Client: A histidine on a helix of my target, a MarR family transcriptional regulator from Clostridiaceae, meets several strands of my minibinder. What surrounds it?

Target: MGKREKMQDAGENILGMTILMHSKFVNFHTISKTCEVPQSYVRVLFILKKFREMTMSEMAKIMVISKPNLTPVIDRLILDGYVERKPGPKDRRKLVISLTDAGRAYLEEVEQKVKGHTADKLESLSEEDLTDLKNASQKIIEIIRKLK

Starting binder: GFEEVERILEDHTSEVLEDDPDEEITVRARLVFEDDEGLVIYAVVYRRDGDDEEKIFLLGFQFDEEEIENPDLTLADLVRRRLKNGDHDVIFQ

Consultant: That is His22, which meets binder Tyr42, Asp89 and Ile91. The site also includes the target's helical Ile19, Gln39 and Arg43, and its loop residue Val64. All structures and outcomes here are computed, and none has been measured.

Client: What does p.Tyr42Phe do on the binder's second strand?

Consultant: It is predicted to be harmless, and the starting design remains the incumbent, which only an improvement replaces. The ring still rests against target Ile19 and His22. Removing its hydroxyl costs the hydrogen bonds to His22 and the Ile19 backbone, so these appear dispensable.

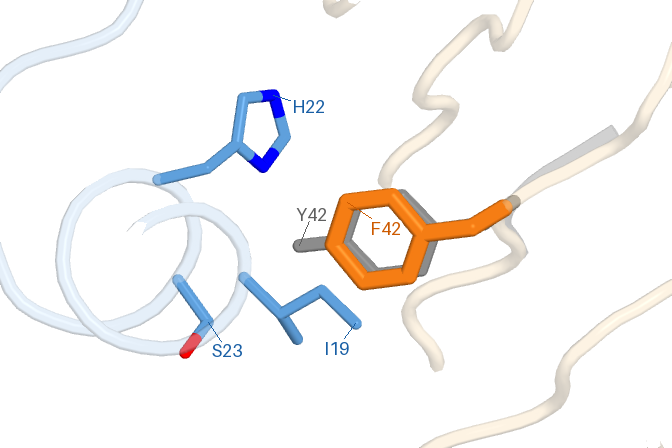
The edit p.Tyr42Phe, old side chain gray and new orange, with target Ile19, His22 and Ser23 in blue. Throughout, dashed lines are the polar contacts of just the one model drawn; a bond that most other predictions lack is treated as absent in the text.

Client: And p.Glu37Gln, in a loop?

Consultant: Predicted binding is about the same. The glutamate only grazes target Lys121, and the neutral glutamine finds no lasting partner, suggesting that the charge contributes little.

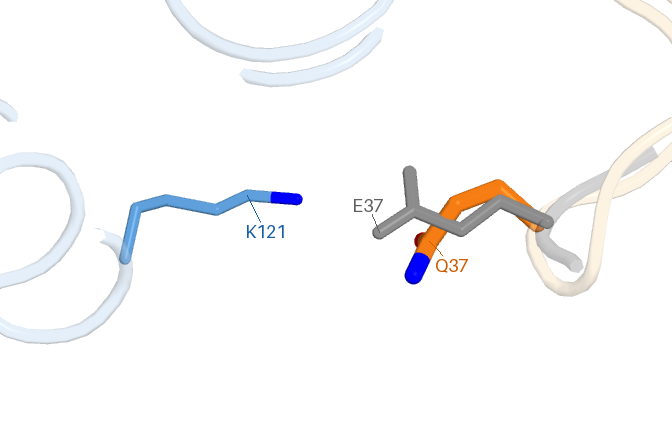
The edit p.Glu37Gln with target Lys121.

Client: What about p.Arg7His + p.Phe57Met?

Consultant: The pair is predicted to be harmless. Binder position 7, on the first helix, loses a faint contact with target Glu12. On the third strand, methionine takes over the phenylalanine's packing against target Val64, so an aromatic ring seems optional.

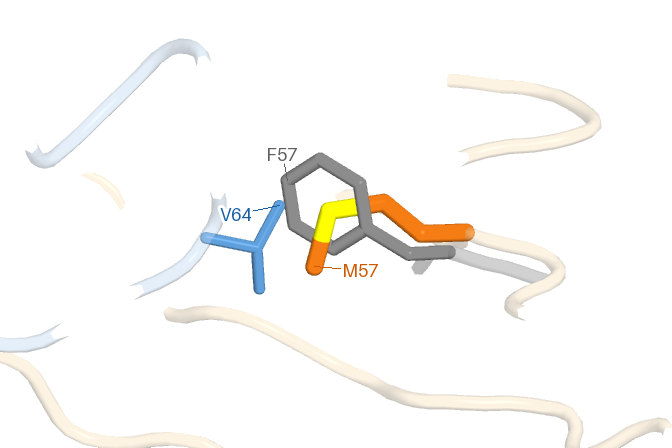
The edit p.Phe57Met with target Val64.

Client: How does p.Phe57Trp compare?

Consultant: It gives neither a better nor a poorer predicted binder. The larger ring also lies against target Val64, which apparently accepts hydrophobic partners of several shapes.

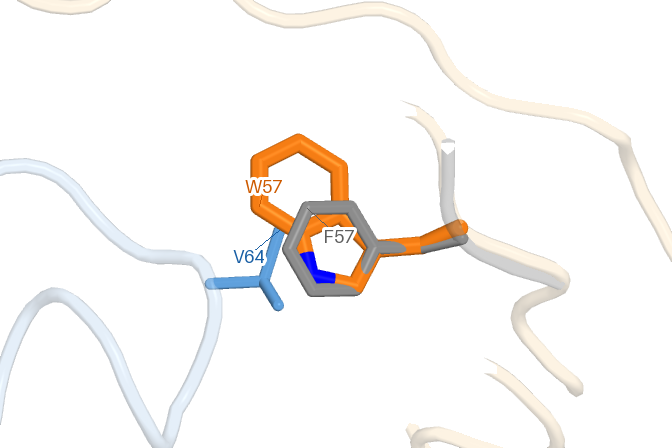
The edit p.Phe57Trp with target Val64.

Client: What comes of p.Glu4Ala + p.Glu37Leu?

Consultant: This step is predicted to be harmless. On the binder's first helix, Ala4 touches target Glu12 where like charges previously sat close, while binder Leu37 skims target Thr30. Relieving that possible repulsion brings no evident gain in this pairing.

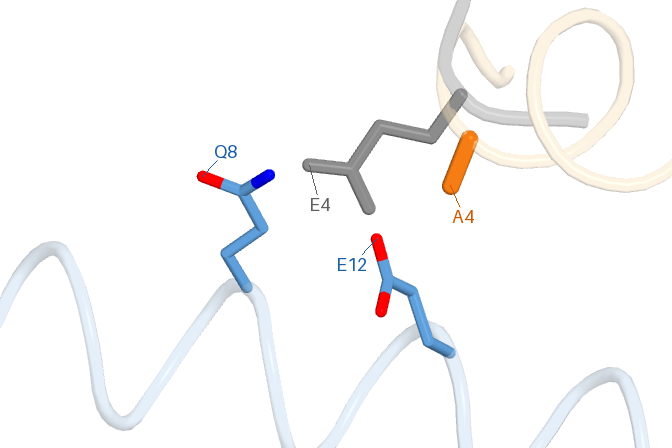
The edit p.Glu4Ala with target Gln8 and Glu12.

Client: And reversing a charge, with p.Glu37Lys?

Consultant: The prediction stays level with the incumbent. The lysine puts a positive charge near target Lys121 without apparent cost, so this loop position seems indifferent to charge.

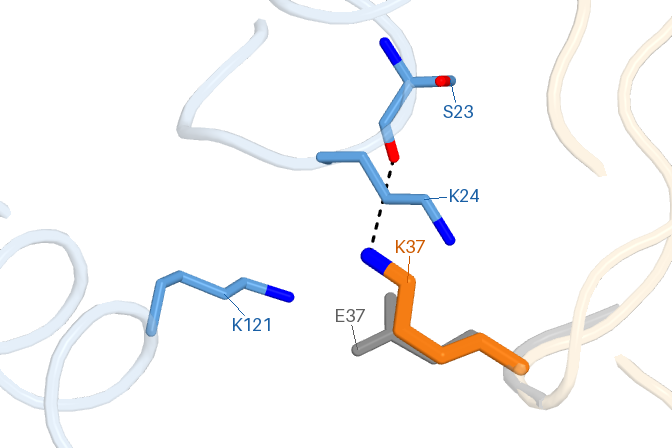
The edit p.Glu37Lys with target Ser23, Lys24 and Lys121.

Client: What does p.Asp64Gln do?

Consultant: It is predicted to be harmless. The binder's loop aspartate has no regular partner, whereas the longer glutamine reaches target Lys33. That added contact seems worth little.

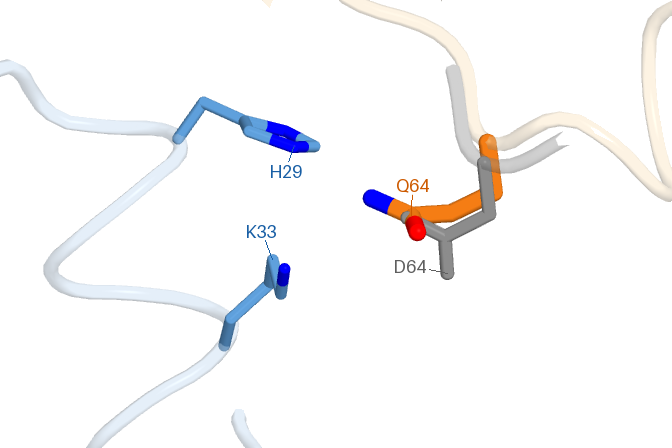
The edit p.Asp64Gln with target His29 and Lys33.

Client: How about p.Glu4Arg + p.Val90Tyr?

Consultant: That design is a poorer predicted binder, and it cannot be placed reliably on the target. In the incumbent, Val90 on the fourth strand lightly touches target Arg43, Ile62, Met63 and Val64. Tyrosine may be too bulky there, but its effect cannot be separated from the arginine's.

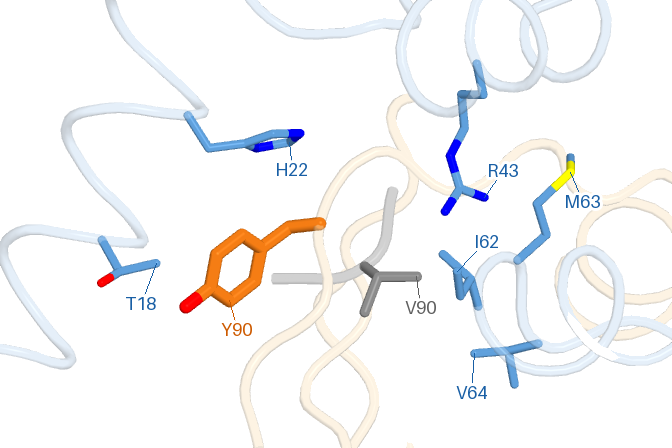
The edit p.Val90Tyr with target Thr18, His22, Arg43, Ile62, Met63 and Val64.

Client: And p.Glu24Arg?

Consultant: Predicted binding is essentially unchanged. Neither side chain at this binder loop position keeps contact with the target, and the starting design is still the incumbent.

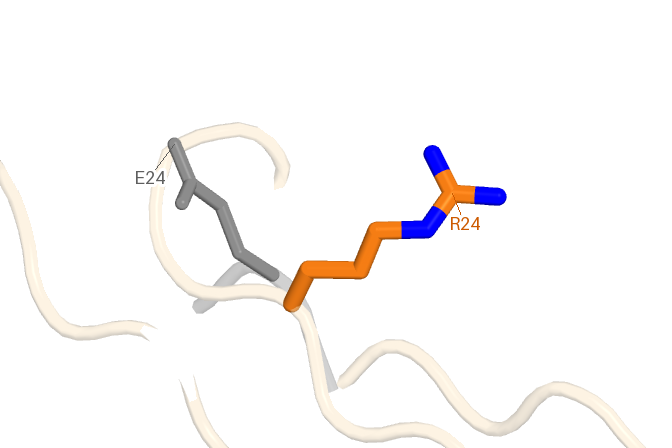
The edit p.Glu24Arg, with no target residue close enough to draw.

Client: What about p.Glu18Ala?

Consultant: This is a far better predicted binder and becomes the incumbent. Neither the loop glutamate nor the alanine holds onto the target, but the binder shifts position. Its His12 now hydrogen-bonds to the backbone of target Val64, and its Val16 settles against target Val64 and Ile65. Binder Asp49 loses its salt bridge to target Lys61, and binder His88 loses some hydrogen bonding. Better coverage of the target's hydrophobic loop may explain the gain, though the contacts do not show why the edit causes the shift.

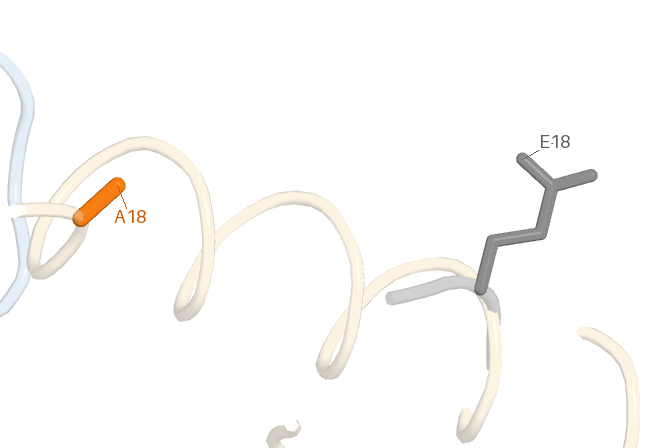
The edit p.Glu18Ala, with the old binder laid onto the new pose and no target residue close enough to draw.

Client: From there, what does p.Val90Ile do?

Consultant: It is predicted to be very harmful. Isoleucine sits against target Met63 and Val64, as the incumbent's valine does, but neighbouring binder Asp89 loses its packing with target Phe28 and its hydrogen bond to target Gln39. The extra carbon may nudge the strand out of place. Earlier steps lose that hydrogen bond harmlessly, so it is unlikely to be the whole explanation.

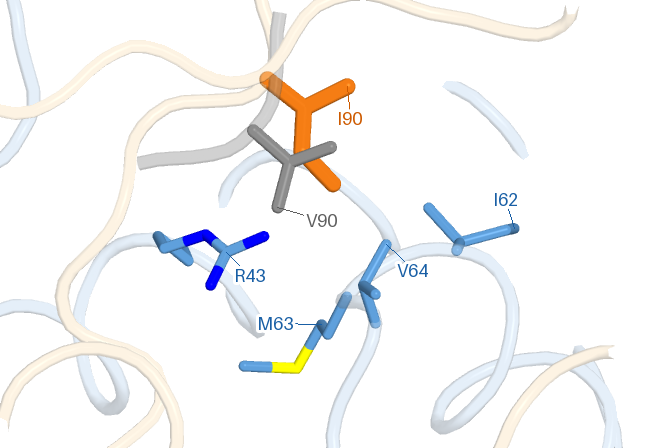
The edit p.Val90Ile with target Arg43, Ile62, Met63 and Val64.

Client: And p.Val32Asn + p.Phe92Val?

Consultant: The result is a far poorer predicted binder. Binder Val32, on the first strand, contacts target Ile19, and binder Phe92, in a loop, contacts target Ile62. The polar asparagine and smaller valine keep neither contact, and the binder moves. Lost hydrophobic packing is a plausible cause, though neither edit can be blamed alone.

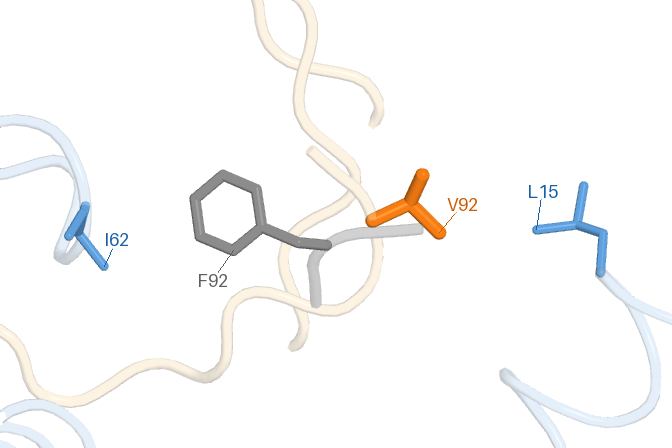
The edit p.Phe92Val with target Leu15 and Ile62.

Client: What comes of p.Asp49Pro + p.Gly60Ala?

Consultant: Together they are predicted to be helpful, and both join p.Glu18Ala in the incumbent. Binder loop position 49 stays clear of the target, while Ala60 on the third strand just brushes target His22. Target Ile19 exchanges binder Val32, Tyr42 and Leu58 for Phe33 and Ile41, and binder Leu39 meets target Ser23. Both edits restrict backbone freedom, which might favor this repacking, but their separate shares are unknown.

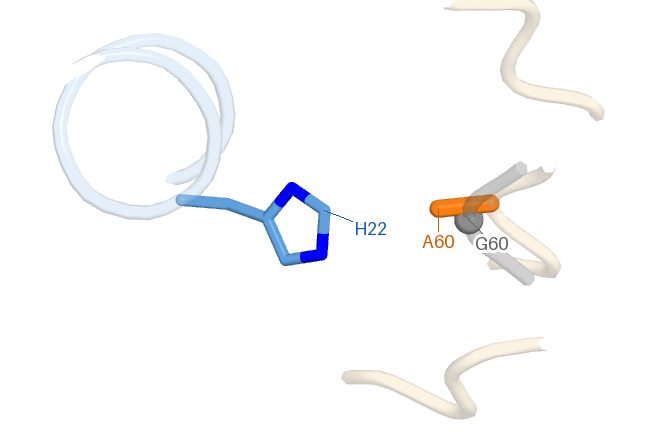
The edit p.Gly60Ala with target His22.

Client: How does p.Leu83Arg + p.Gln93Asn fare?

Consultant: It is predicted to be very harmful. On the binder's third helix, arginine grazes target Ile65 just as leucine does. At the binder's end, the shorter asparagine keeps only a light touch on target Lys61 and Ile62, where glutamine packs against Ile62. These modest changes do not readily explain so large a drop.

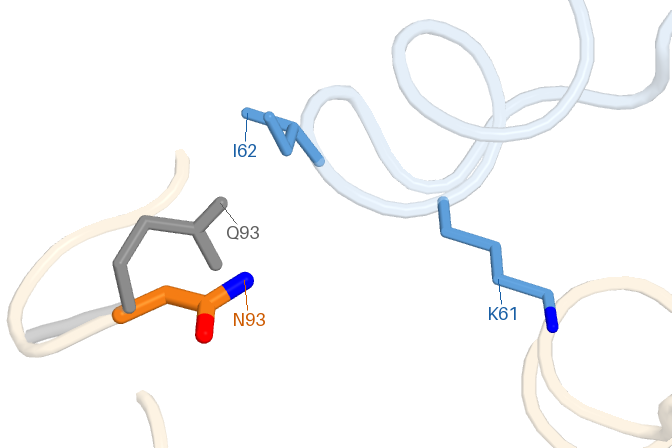
The edit p.Gln93Asn with target Lys61 and Ile62.

Client: And p.Lys84Val + p.Asn85Ser, on that same helix?

Consultant: They are predicted to be harmless, and the incumbent stays. Binder Val84 rests more fully against target Asn69 than the lysine does. Binder position 85 hydrogen-bonds to target Ser40 through its own backbone, which probably explains why serine serves equally well.

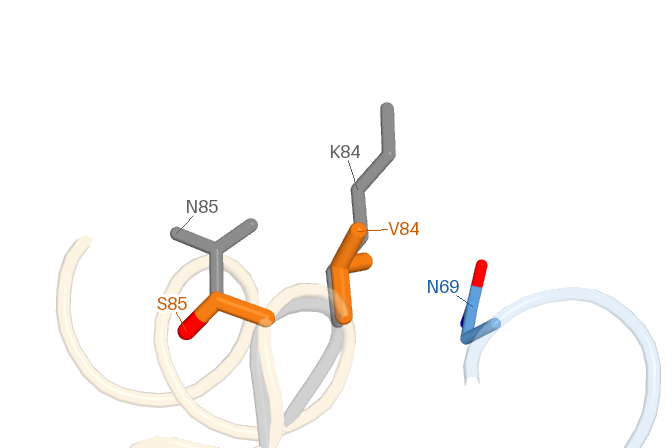
The edits p.Lys84Val + p.Asn85Ser with target Asn69.

Client: What about p.Asp19Glu + p.Gln62Glu?

Consultant: This step gives a poorer predicted binder. The binder's loop Glu19 keeps the salt bridge to target Lys61, and its strand Glu62 stays against target His29 while gaining a hydrogen bond to target His22. However, binder Asp89 loses its own bond to His22, and binder Leu17 and Val90 lose packing with target Lys61 and Met63, respectively. Glu62 may compete for the histidine, though the edits are not isolated.

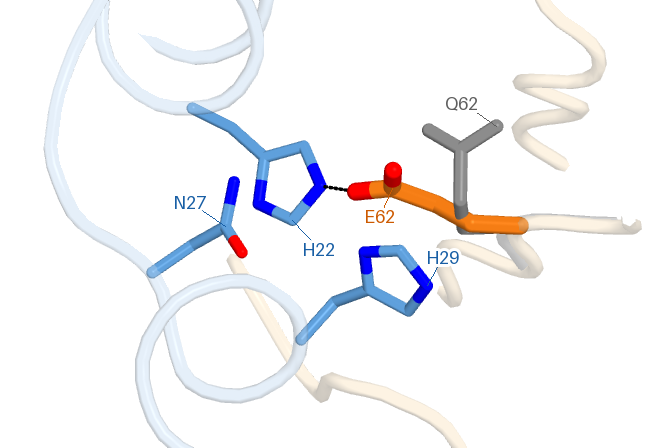
The edit p.Gln62Glu with target His22, Asn27 and His29.

Client: And p.Arg82Lys?

Consultant: The swap is predicted to be harmless but is not kept. It preserves the charge on the binder's third helix, and neither side chain engages the target steadily.

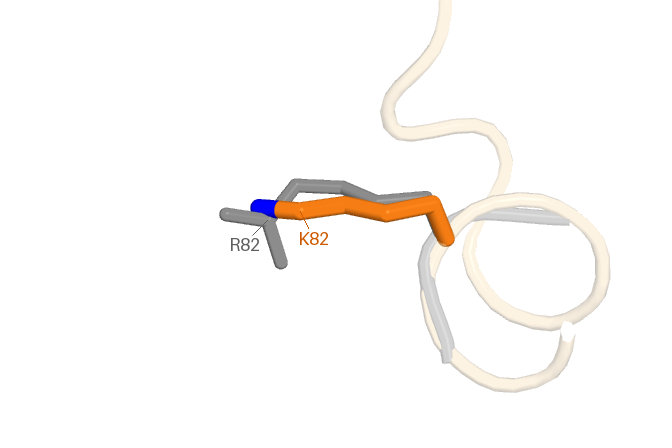
The edit p.Arg82Lys, with no target residue close enough to draw.

Client: What does p.Leu83Tyr + p.Asp87Leu do?

Consultant: It makes a far poorer predicted binder. The binder's loop Asp87 lies against target Gln39 and hydrogen-bonds to the backbone of target Ser40. Leucine's side chain cannot form that bond and hardly reaches Gln39. Binder Tyr83 gains contact with target Val64, but binder His12 and Asn85 lose their hydrogen bonds to target Val64 and Ser40, respectively. Lost polarity, added bulk or both could be responsible.

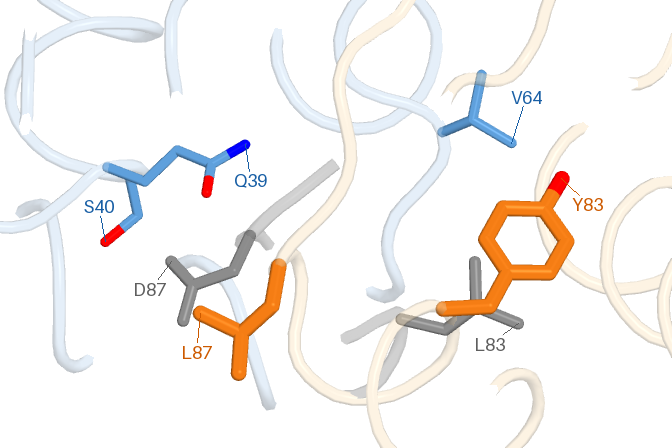
The edits p.Leu83Tyr + p.Asp87Leu with target Gln39, Ser40 and Val64.

Client: Which design comes out best overall?

Consultant: The one carrying p.Glu18Ala + p.Asp49Pro + p.Gly60Ala. It is a far better predicted binder than the start, with a confidently modelled interface.

Its sequence: GFEEVERILEDHTSEVLADDPDEEITVRARLVFEDDEGLVIYAVVYRRPGDDEEKIFLLAFQFDEEEIENPDLTLADLVRRRLKNGDHDVIFQ

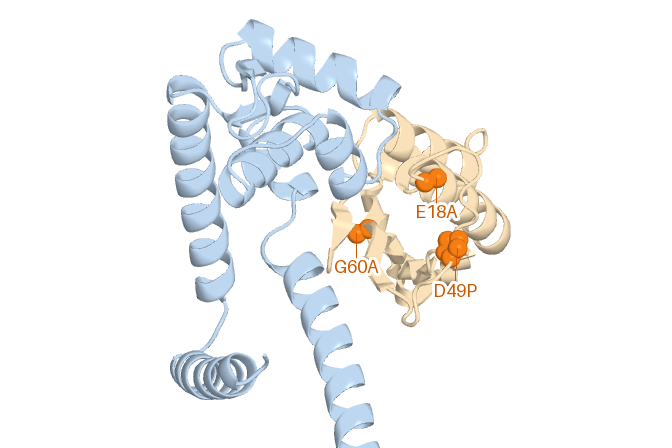
The final complex, target pale blue and binder pale orange, with the side chains from p.Glu18Ala + p.Asp49Pro + p.Gly60Ala as orange spheres.

Client: So what does this target want from a binder?

Consultant: The predictions favor hydrophobic cover for the target's stretch from Ile62 to Ile65, supplied by binder Val16, Phe57, Leu59, Val90 and Phe92, and for target Ile19, supplied by binder Phe33 and Ile41. Binder position 57 tolerates methionine or tryptophan in the starting design, whereas position 90 favors valine, with even isoleucine predicted to be very harmful.

They also favor polar partners around that packing. Binder His12 and His88 hydrogen-bond to the target backbone at Val64, and the binder backbone at positions 85, 86 and 88 engages target Ser40 and Arg43. Short acidic side chains appear to suit binder position 87, facing the backbone of target Ser40, and position 89, facing target His22 and Gln39.

Finally, they favor keeping binder Ala18, and Pro49 with Ala60, although these hardly touch the target. They disfavor enlarging binder Val90 and, on the weaker evidence of paired edits, replacing binder Leu83, shrinking Phe92, making Asp87 hydrophobic or bringing another acid up to target His22.